# Changing a nanobody against a RelE/ParE family toxin

The target is a type II toxin-antitoxin system RelE/ParE family toxin from Actinomycetota.

Target sequence: MTADEPYQIVVARSAARAIAEELPEFVATAVVETITGPLLSDPRRLGAALRNELEGLWSLRRDAYRVVYRIDDARREVVVLRVGHRREVYRPA

Starting nanobody, numbered sequentially along the chain: QVQLVESGGGLVQPGRSLRLSCAASGYTSVLLNVAWYRQAPGKQRELVASINFLGKANYADSVKGRFTISRDNGKNTVYLQMNSLKPEDTAVYYCNVDGRPYWGQGTQVTVSS

The two are predicted to dock like this:
């Protein structure tokens, strides 16, 4: 594996459902544009590393909503795990 | 890694129908934005149809009214229903997910008498 390979996007089923069914359309469109484009170019710059119980995960903000993701450098993947309202997205499953 | 597998092509007479499928092999993710392209010998690859994550479809003028793109999120699969096929539709058809630069082998569609 080389560090110069582009990242690929992986979207968990629950996150994809949230994007398609639970977000306002304007927000969902912006989220999809971000996670299929700029996020893959620089995933550490566009979001912030989470701490404590969520250490190892990252979050980017879009209005009142958050996209929670993991960066897998070995596989060159950005894995979107959850998308949801900031009041709910960080809750334990 | 992700591999896309196109299937459903074949040899058919003009006026007949075919249904193409695009499925992700080794993928656990949901397909967000999917597009079908085609490439005839000696020509550049061209966009045929696309469908976004909300289910909104767009079509090239040459196929409007004859082709329908659809998705089955339960199967993580996208389809291209091709009706009223013409010899001009002869090409290798490729699917592409989320604008990725990687292409599969495609599936050959040949429309001939």
């Amino acid at each position: 594996m080389t560090a110069d390979e582009p990242y690929q996007i992986v979207v968990a089923r629950s996150a994809a459902r949230a994007i398609a069914e639970e977000l306002p359309e304007f927000v969902a469109t912006a989220v999809v544009e971000t996670i299929t484009g700029p996020l893959l170019s620089d995933p550490r710059r566009l979001g912030a590393a989470l701490r404590n119980e969520l250490e190892g995960l990252w979050s980017l903000r879009r209005d009142a909503y958050r996209v929670v993701y993991r960066i897998d450098d070995a596989r060159r993947e950005v894995v979107v795990l959850r998308v949801g309202h900031r009041r709910e997205v960080y809750r334990p499953a | 890694q992700v591999q896309l597998v196109e299937s459903g092509g074949g040899l058919v007479q003009p006026g007949r129908s075919l249904r193409l499928s695009c499925a992700a092999s080794g993928y656990t993710s949901v397909l967000l934005n999917v597009a079908w392209y085609r490439q005839a010998p000696g020509k550049q690859r061209e966009l045929v149809a696309s469908i976004n994550f909300l289910g909104k479809a767009n079509y090239a003028d040459s196929v409007k009214g004859r082709f329908t793109i659809s998705r089955d999120n339960g199967k993580n699969t996208v389809y291209l229903q091709m009706n009223s096929l013409k010899p001009e539709d002869t090409a290798v058809y490729y699917c592409n997910v989320d604008g990725r630069p990687y292409w599969g082998q495609g599936t050959q569609v040949t429309v001939s008498s």

Every structure and outcome here is computed by a prediction model, not measured.

## L54I

The L54I variant, changed in the binder's CDR2 loop, looks like a worse binder than the starting design in the prediction. Isoleucine is as large and hydrophobic as leucine but branches closer to the backbone. Neither design can be placed reliably on the target, so contacts cannot explain the difference. L54 stays.

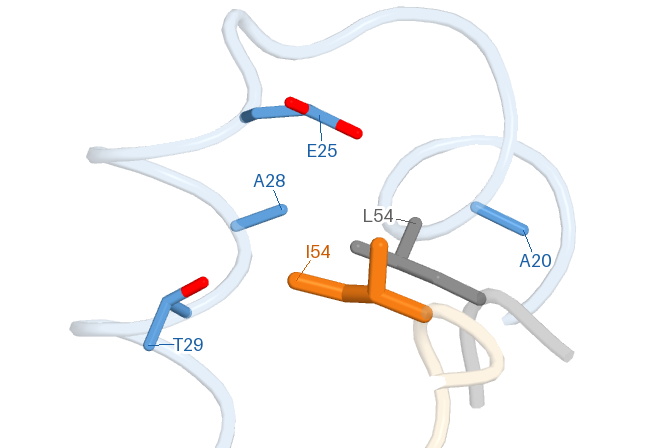
Close-up of L54I, with the old side chain in gray, the new one in orange, and target residues A20, E25, A28 and T29 in blue. Each close-up shows one of several predicted models, with close polar atoms joined by dashes; the discussion ignores those that don't recur across predictions.

## F53W

With F53W in place, the binder is predicted to underperform the starting design. Tryptophan gives this CDR2 position a larger ring system and a hydrogen bond donor. The binding geometry is uncertain before and after, so we cannot tell whether bulk is the problem. F53 stays.

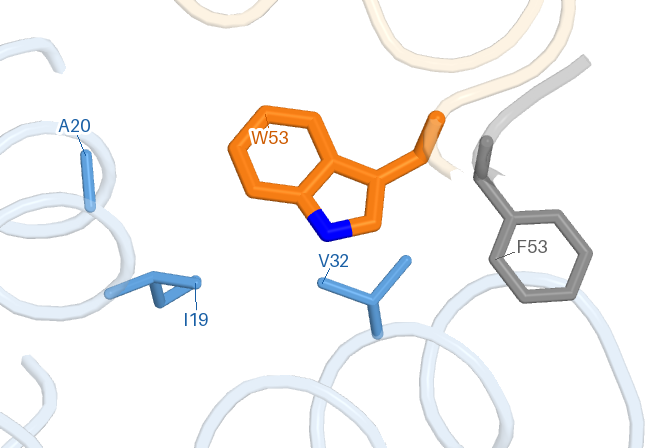
F53W with target residues I19, A20 and V32, the old binder laid onto the new pose.

## Y27V

For Y27V, in CDR1, the computed verdict is an impaired binder relative to the starting design. Valine gives up both the aromatic ring and the hydroxyl of tyrosine. Without a trustworthy pose, neither loss can be tied to a target residue, and the change is dropped.

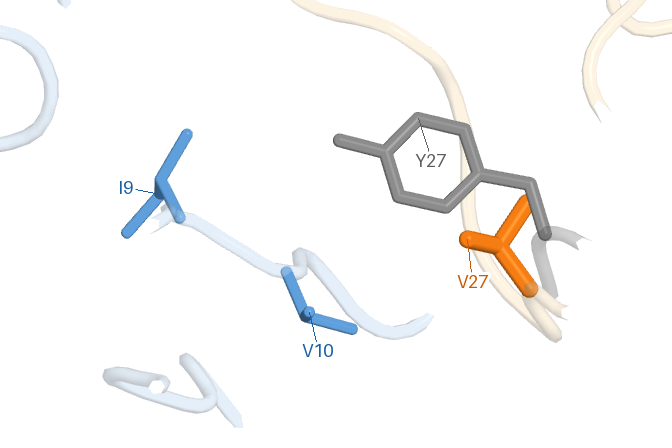
Y27V with target residues I9 and V10.

## Y27S, N33F and R100H

For Y27S, N33F and R100H together, predicted binding is lower than for the starting design. CDR1 loses an aromatic ring in one place and gains one in another, while CDR3 trades arginine for the shorter, mostly neutral histidine. The pose remains unresolved, and no single change can be blamed. None is kept.

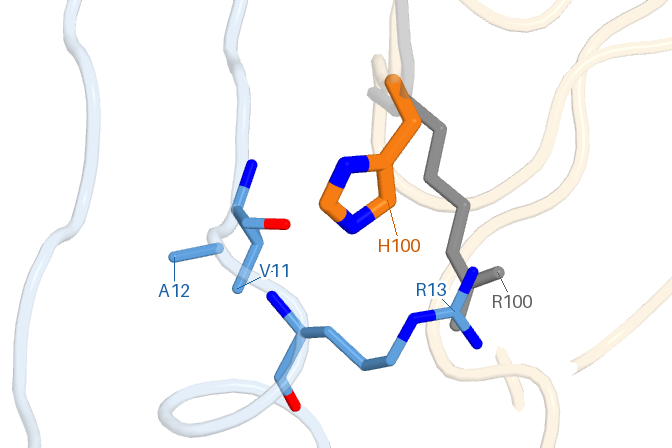
R100H with target residues V11, A12 and R13, the old binder laid onto the new pose.

## F53V

The F53V variant is modelled as a worse binder than the starting design. Both a larger and a smaller hydrophobic residue have now fallen short here. This suggests that phenylalanine's size and shape suit the position, although there are no dependable contacts to confirm it. The starting design remains the best design so far.

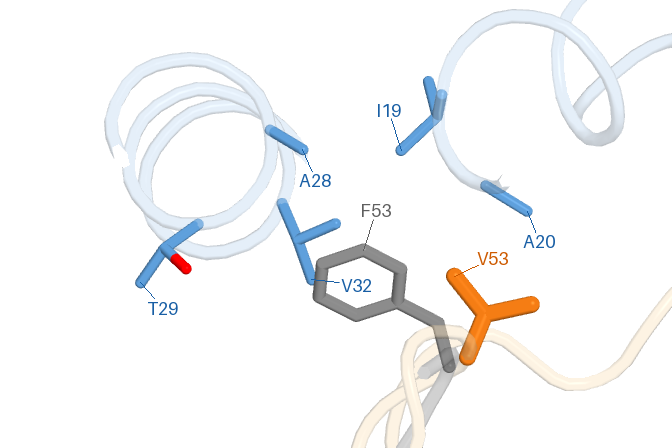
F53V with target residues I19, A20, A28, T29 and V32.

## R100N

With R100N in CDR3, the binder is predicted to outbind the starting design. It now adopts a credible pose, in which N100 just brushes target Q8.

So light a contact hardly explains the gain. Removing a long, positively charged side chain may help CDR3 settle against the target. However, the earlier variant containing R100H also removes arginine and fares worse, so either asparagine itself matters or the accompanying changes mask a benefit there. R100N is carried forward.

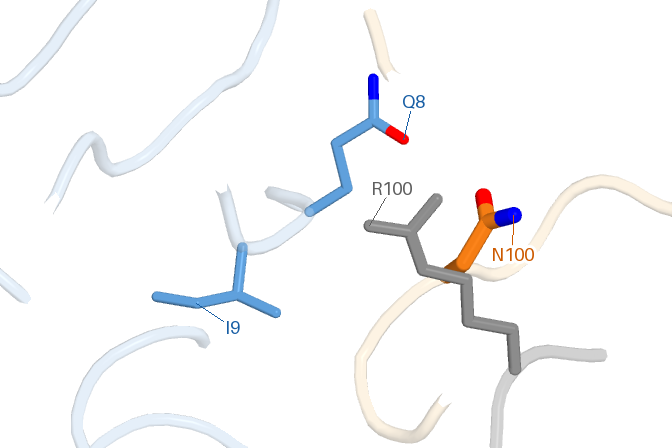
R100N with target residues Q8 and I9.

## S29F

For S29F, the predicted verdict is a severely impaired binder compared with the best design so far. Binder S29, in CDR1, lies lightly against V10 and V11 on a target strand. With phenylalanine there, the binder no longer has a reliable placement. A plausible reading is that a large ring keeps the loop from approaching the strand properly. S29 stays.

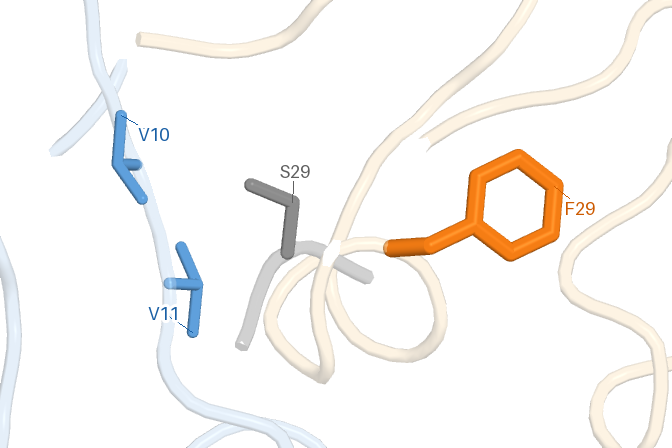
S29F with target residues V10 and V11, the variant laid onto the earlier design's pose.

## S29Y, V30A and L32V

For S29Y, V30A and L32V together, computed binding is far lower than for the best design so far. Beforehand, binder S29 grazes target V10 and V11, binder V30 rests against R13 and A16 on a target helix, and binder L32 sits against target V11. Afterwards, the pose is uncertain.

Tyrosine may crowd the strand, as suspected for phenylalanine, while the shorter side chains at 30 and 32 may give up hydrophobic contact. This variant cannot separate those effects, and the set is discarded.

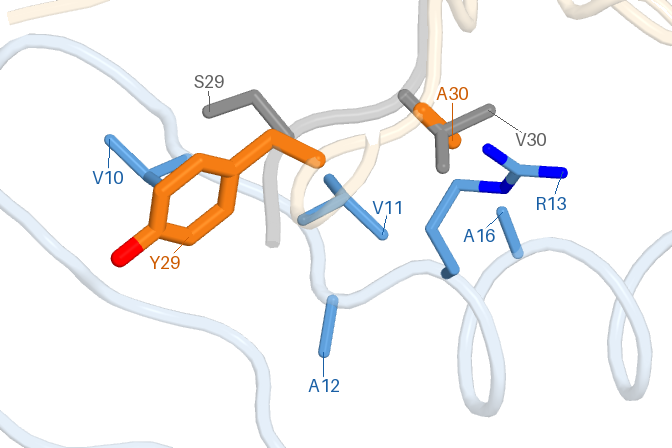
S29Y and V30A with target residues V10, V11, A12, R13 and A16.

## V30T

In the prediction, the V30T variant looks like a much worse binder than the best design so far. Valine's contact with target R13 and A16 gives way to an ill-defined pose. Threonine has nearly the same shape but replaces a methyl group with a hydroxyl, so polarity is the likely cause: a hydroxyl pressed against another surface sheds water and may find no partner in return. The change is not kept.

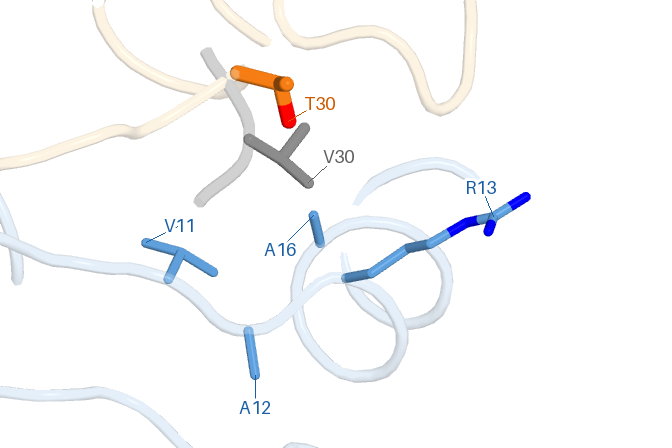
V30T with target residues V11, A12, R13 and A16.

## S29D

With S29D in place, the binder is expected to fall far below the best design so far. Serine's light contact with target V10 and V11 is again replaced by an unreliable pose. Aspartate is much smaller than phenylalanine, but its charge is probably costly beside nonpolar valines and backbone carbonyls. The results at position 29 point to a need for a side chain that is both small and uncharged, and serine stays.

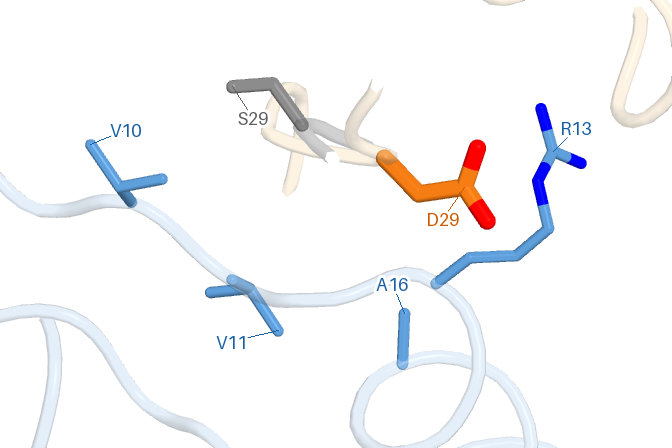
S29D with target residues V10, V11, R13 and A16.

## P101T

For P101T, in CDR3, the modelled verdict is a greatly impaired binder relative to the best design so far. Binder P101 leans on P6 in a target loop, whereas the threonine variant finds no convincing pose. Proline offers a nonpolar ring and also restricts the backbone, so the loss could reflect poorer packing, a floppier CDR3, or both. P101 stays.

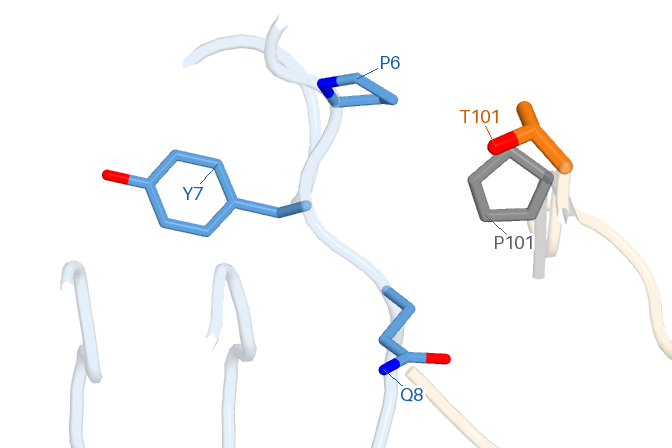
P101T with target residues P6, Y7 and Q8, the variant laid onto the earlier design's pose.

## V30A, D98N and G99Y

For V30A, D98N and G99Y together, predicted binding is far higher than for the best design so far. In CDR1, V30 rests on target R13 and A16, but A30 instead sits against target V11 and forms a backbone-to-backbone hydrogen bond with it.

In CDR3, neighbors swap partners. Before the changes, binder D98 contacts T36 on a target helix, and binder G99 shares a backbone hydrogen bond with target I9. Afterwards, N98 lies against I9 and Y99 against T36. Unchanged residues also join in: binder Y27 hydrogen bonds to the backbone of target I9, and binder Y102 both touches target P6 and hydrogen bonds to its backbone.

Alanine may let CDR1 draw closer to the strand, neutral asparagine may be easier to bury than aspartate, and tyrosine supplies packing surface that glycine lacks. None is tested alone, so the credit belongs to the set. Notice that V30A also appears in an earlier losing combination: a group's result says little about each member. All three changes are carried forward.

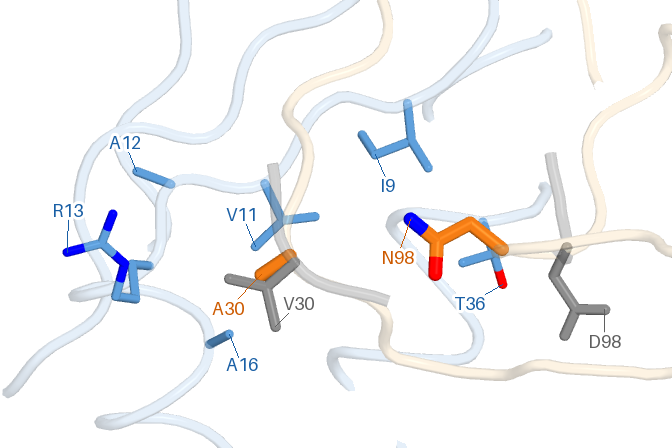
V30A and D98N with target residues I9, V11, A12, R13, A16 and T36.

## T28E

The T28E variant is predicted to be a better binder than the best design so far. T28, in CDR1, has no consistent partner on the target, while E28 makes glancing contact with target V10. Meanwhile, binder V2 stops packing against target Q8. These small differences do not explain the gain, and no salt bridge appears for the new charge. T28E is carried forward.

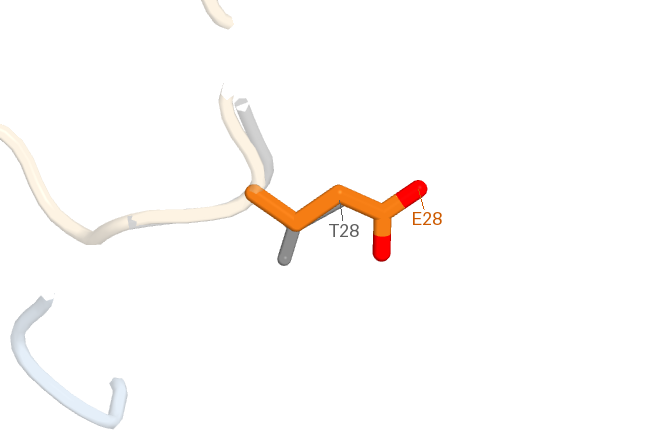
T28E, with no target residue close enough to be drawn.

## S29Y, N52T and K56G

With S29Y, N52T and K56G in place, the binder is computed to underperform the best design so far by a wide margin. At this stage, binder S29 nestles against target V10 and hydrogen bonds to the backbone of target V11. Y29 spreads over target V10, V11 and A12 but lacks that bond. Positions 52 and 56, in CDR2, make no lasting target contact in either design.

The pose also shifts. Binder F53 gains contact with target A16, but the hydrogen bonds from binder V2 to target Q8 and from binder Y27 to target I9 disappear, as does the packing of binder A30 against target V11. Tyrosine is the natural suspect, since its bulk could pry CDR1 out of alignment, though it is not isolated here. The set is dropped.

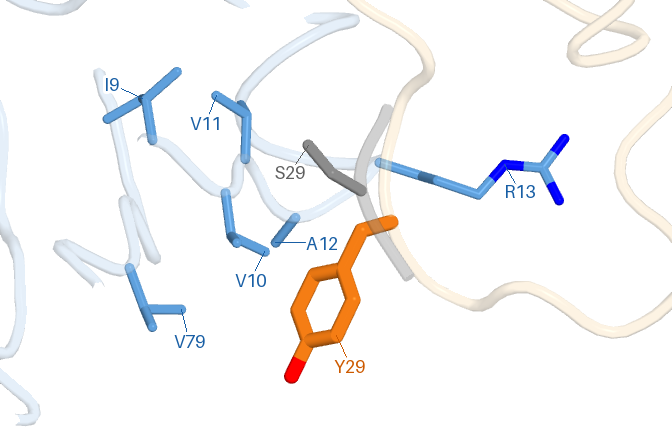
S29Y with target residues I9, V10, V11, A12, R13 and V79.

## K56G

For K56G alone, the predicted verdict is a binder roughly equivalent to the best design so far. Neither lysine nor glycine engages the target consistently. The previous loss therefore more likely comes from S29Y, N52T or the combination. With no clear gain, K56 stays.

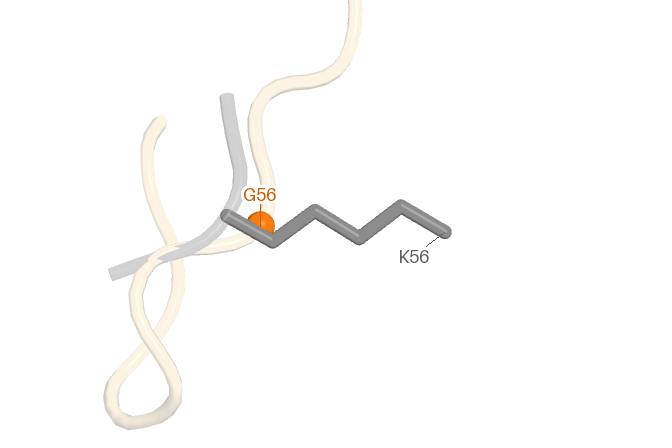
K56G, with no target residue near enough to be shown.

## N33I

For N33I, in CDR1, expected binding is far lower than for the best design so far. N33 has no regular target contact, whereas I33 reaches V32 on a target helix. Binder F53 also gains contact with target A20, and binder P101 with target Q8, but the backbone hydrogen bond from binder V2 to target Q8 is lost.

Added hydrophobic contact evidently does not guarantee a better prediction. Isoleucine may alter the loop's shape or the binder's seating on the strand, although the contacts do not settle why the loss is so large. N33 stays.

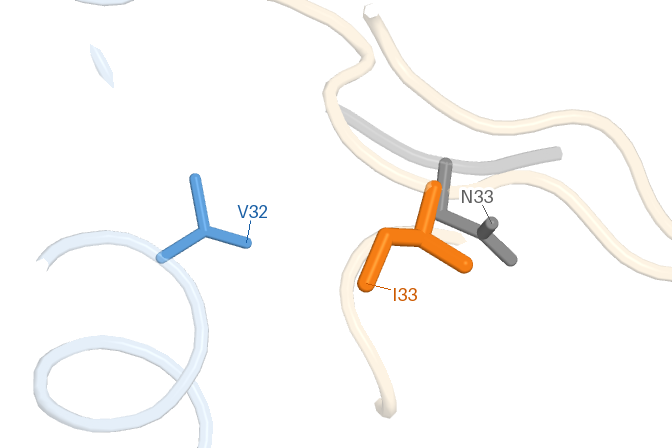
N33I with target residue V32.

## The design with T28E, V30A, D98N, G99Y and R100N

The best design overall carries these five changes. It is predicted to bind far better than the starting design, and its interface is modelled with confidence.

Final sequence: QVQLVESGGGLVQPGRSLRLSCAASGYESALLNVAWYRQAPGKQRELVASINFLGKANYADSVKGRFTISRDNGKNTVYLQMNSLKPEDTAVYYCNVNYNPYWGQGTQVTVSS

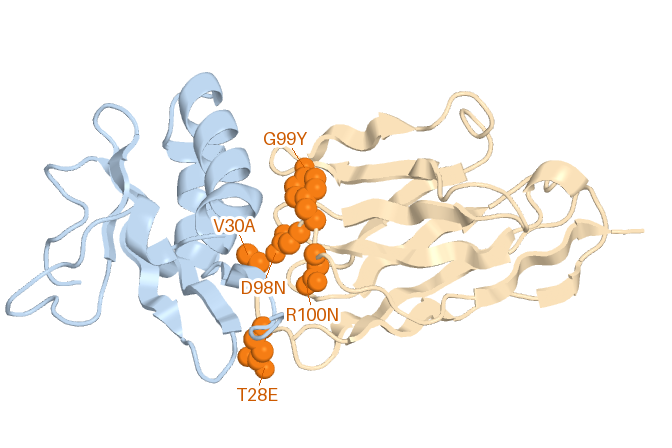
The whole final complex, with the target in pale blue, the binder in pale orange, and the side chains that differ from the start as orange spheres.

## What this target wants from a binder

The predictions favor a binder that hydrogen bonds along the target stretch from P6 to V11, largely to its backbone. Binder Y102 pairs with target P6, framework V2 with target Q8, binder Y27 with target I9, and binder S29 and A30 with target V11. This arrangement seems to suit tyrosines at 27 and 102, a small uncharged serine at 29, and a small nonpolar residue at 30.

They also favor hydrophobic and aromatic side chains over the target's helices. Binder L32 bridges strand and helices, touching target V11, A16, I19, V32 and I35. Binder F53 covers target I19, A28, T29 and V32, while binder L54 rests against target E25. In CDR3, the preferred combination is N98 against target I9 and Y99 against target T36, followed by asparagine at 100 and proline at 101. Glutamate at binder position 28 helps for unclear reasons, and position 56 tolerates glycine.

On the binder, the predictions argue against bulk or negative charge at 29, threonine at 30 or 101, and large hydrophobic residues at 33. They also disfavor shrinking Y27, resizing F53 in either direction, and replacing L54 with isoleucine. Extra packing appears to be a poor trade when it costs hydrogen bonds to the target's strand.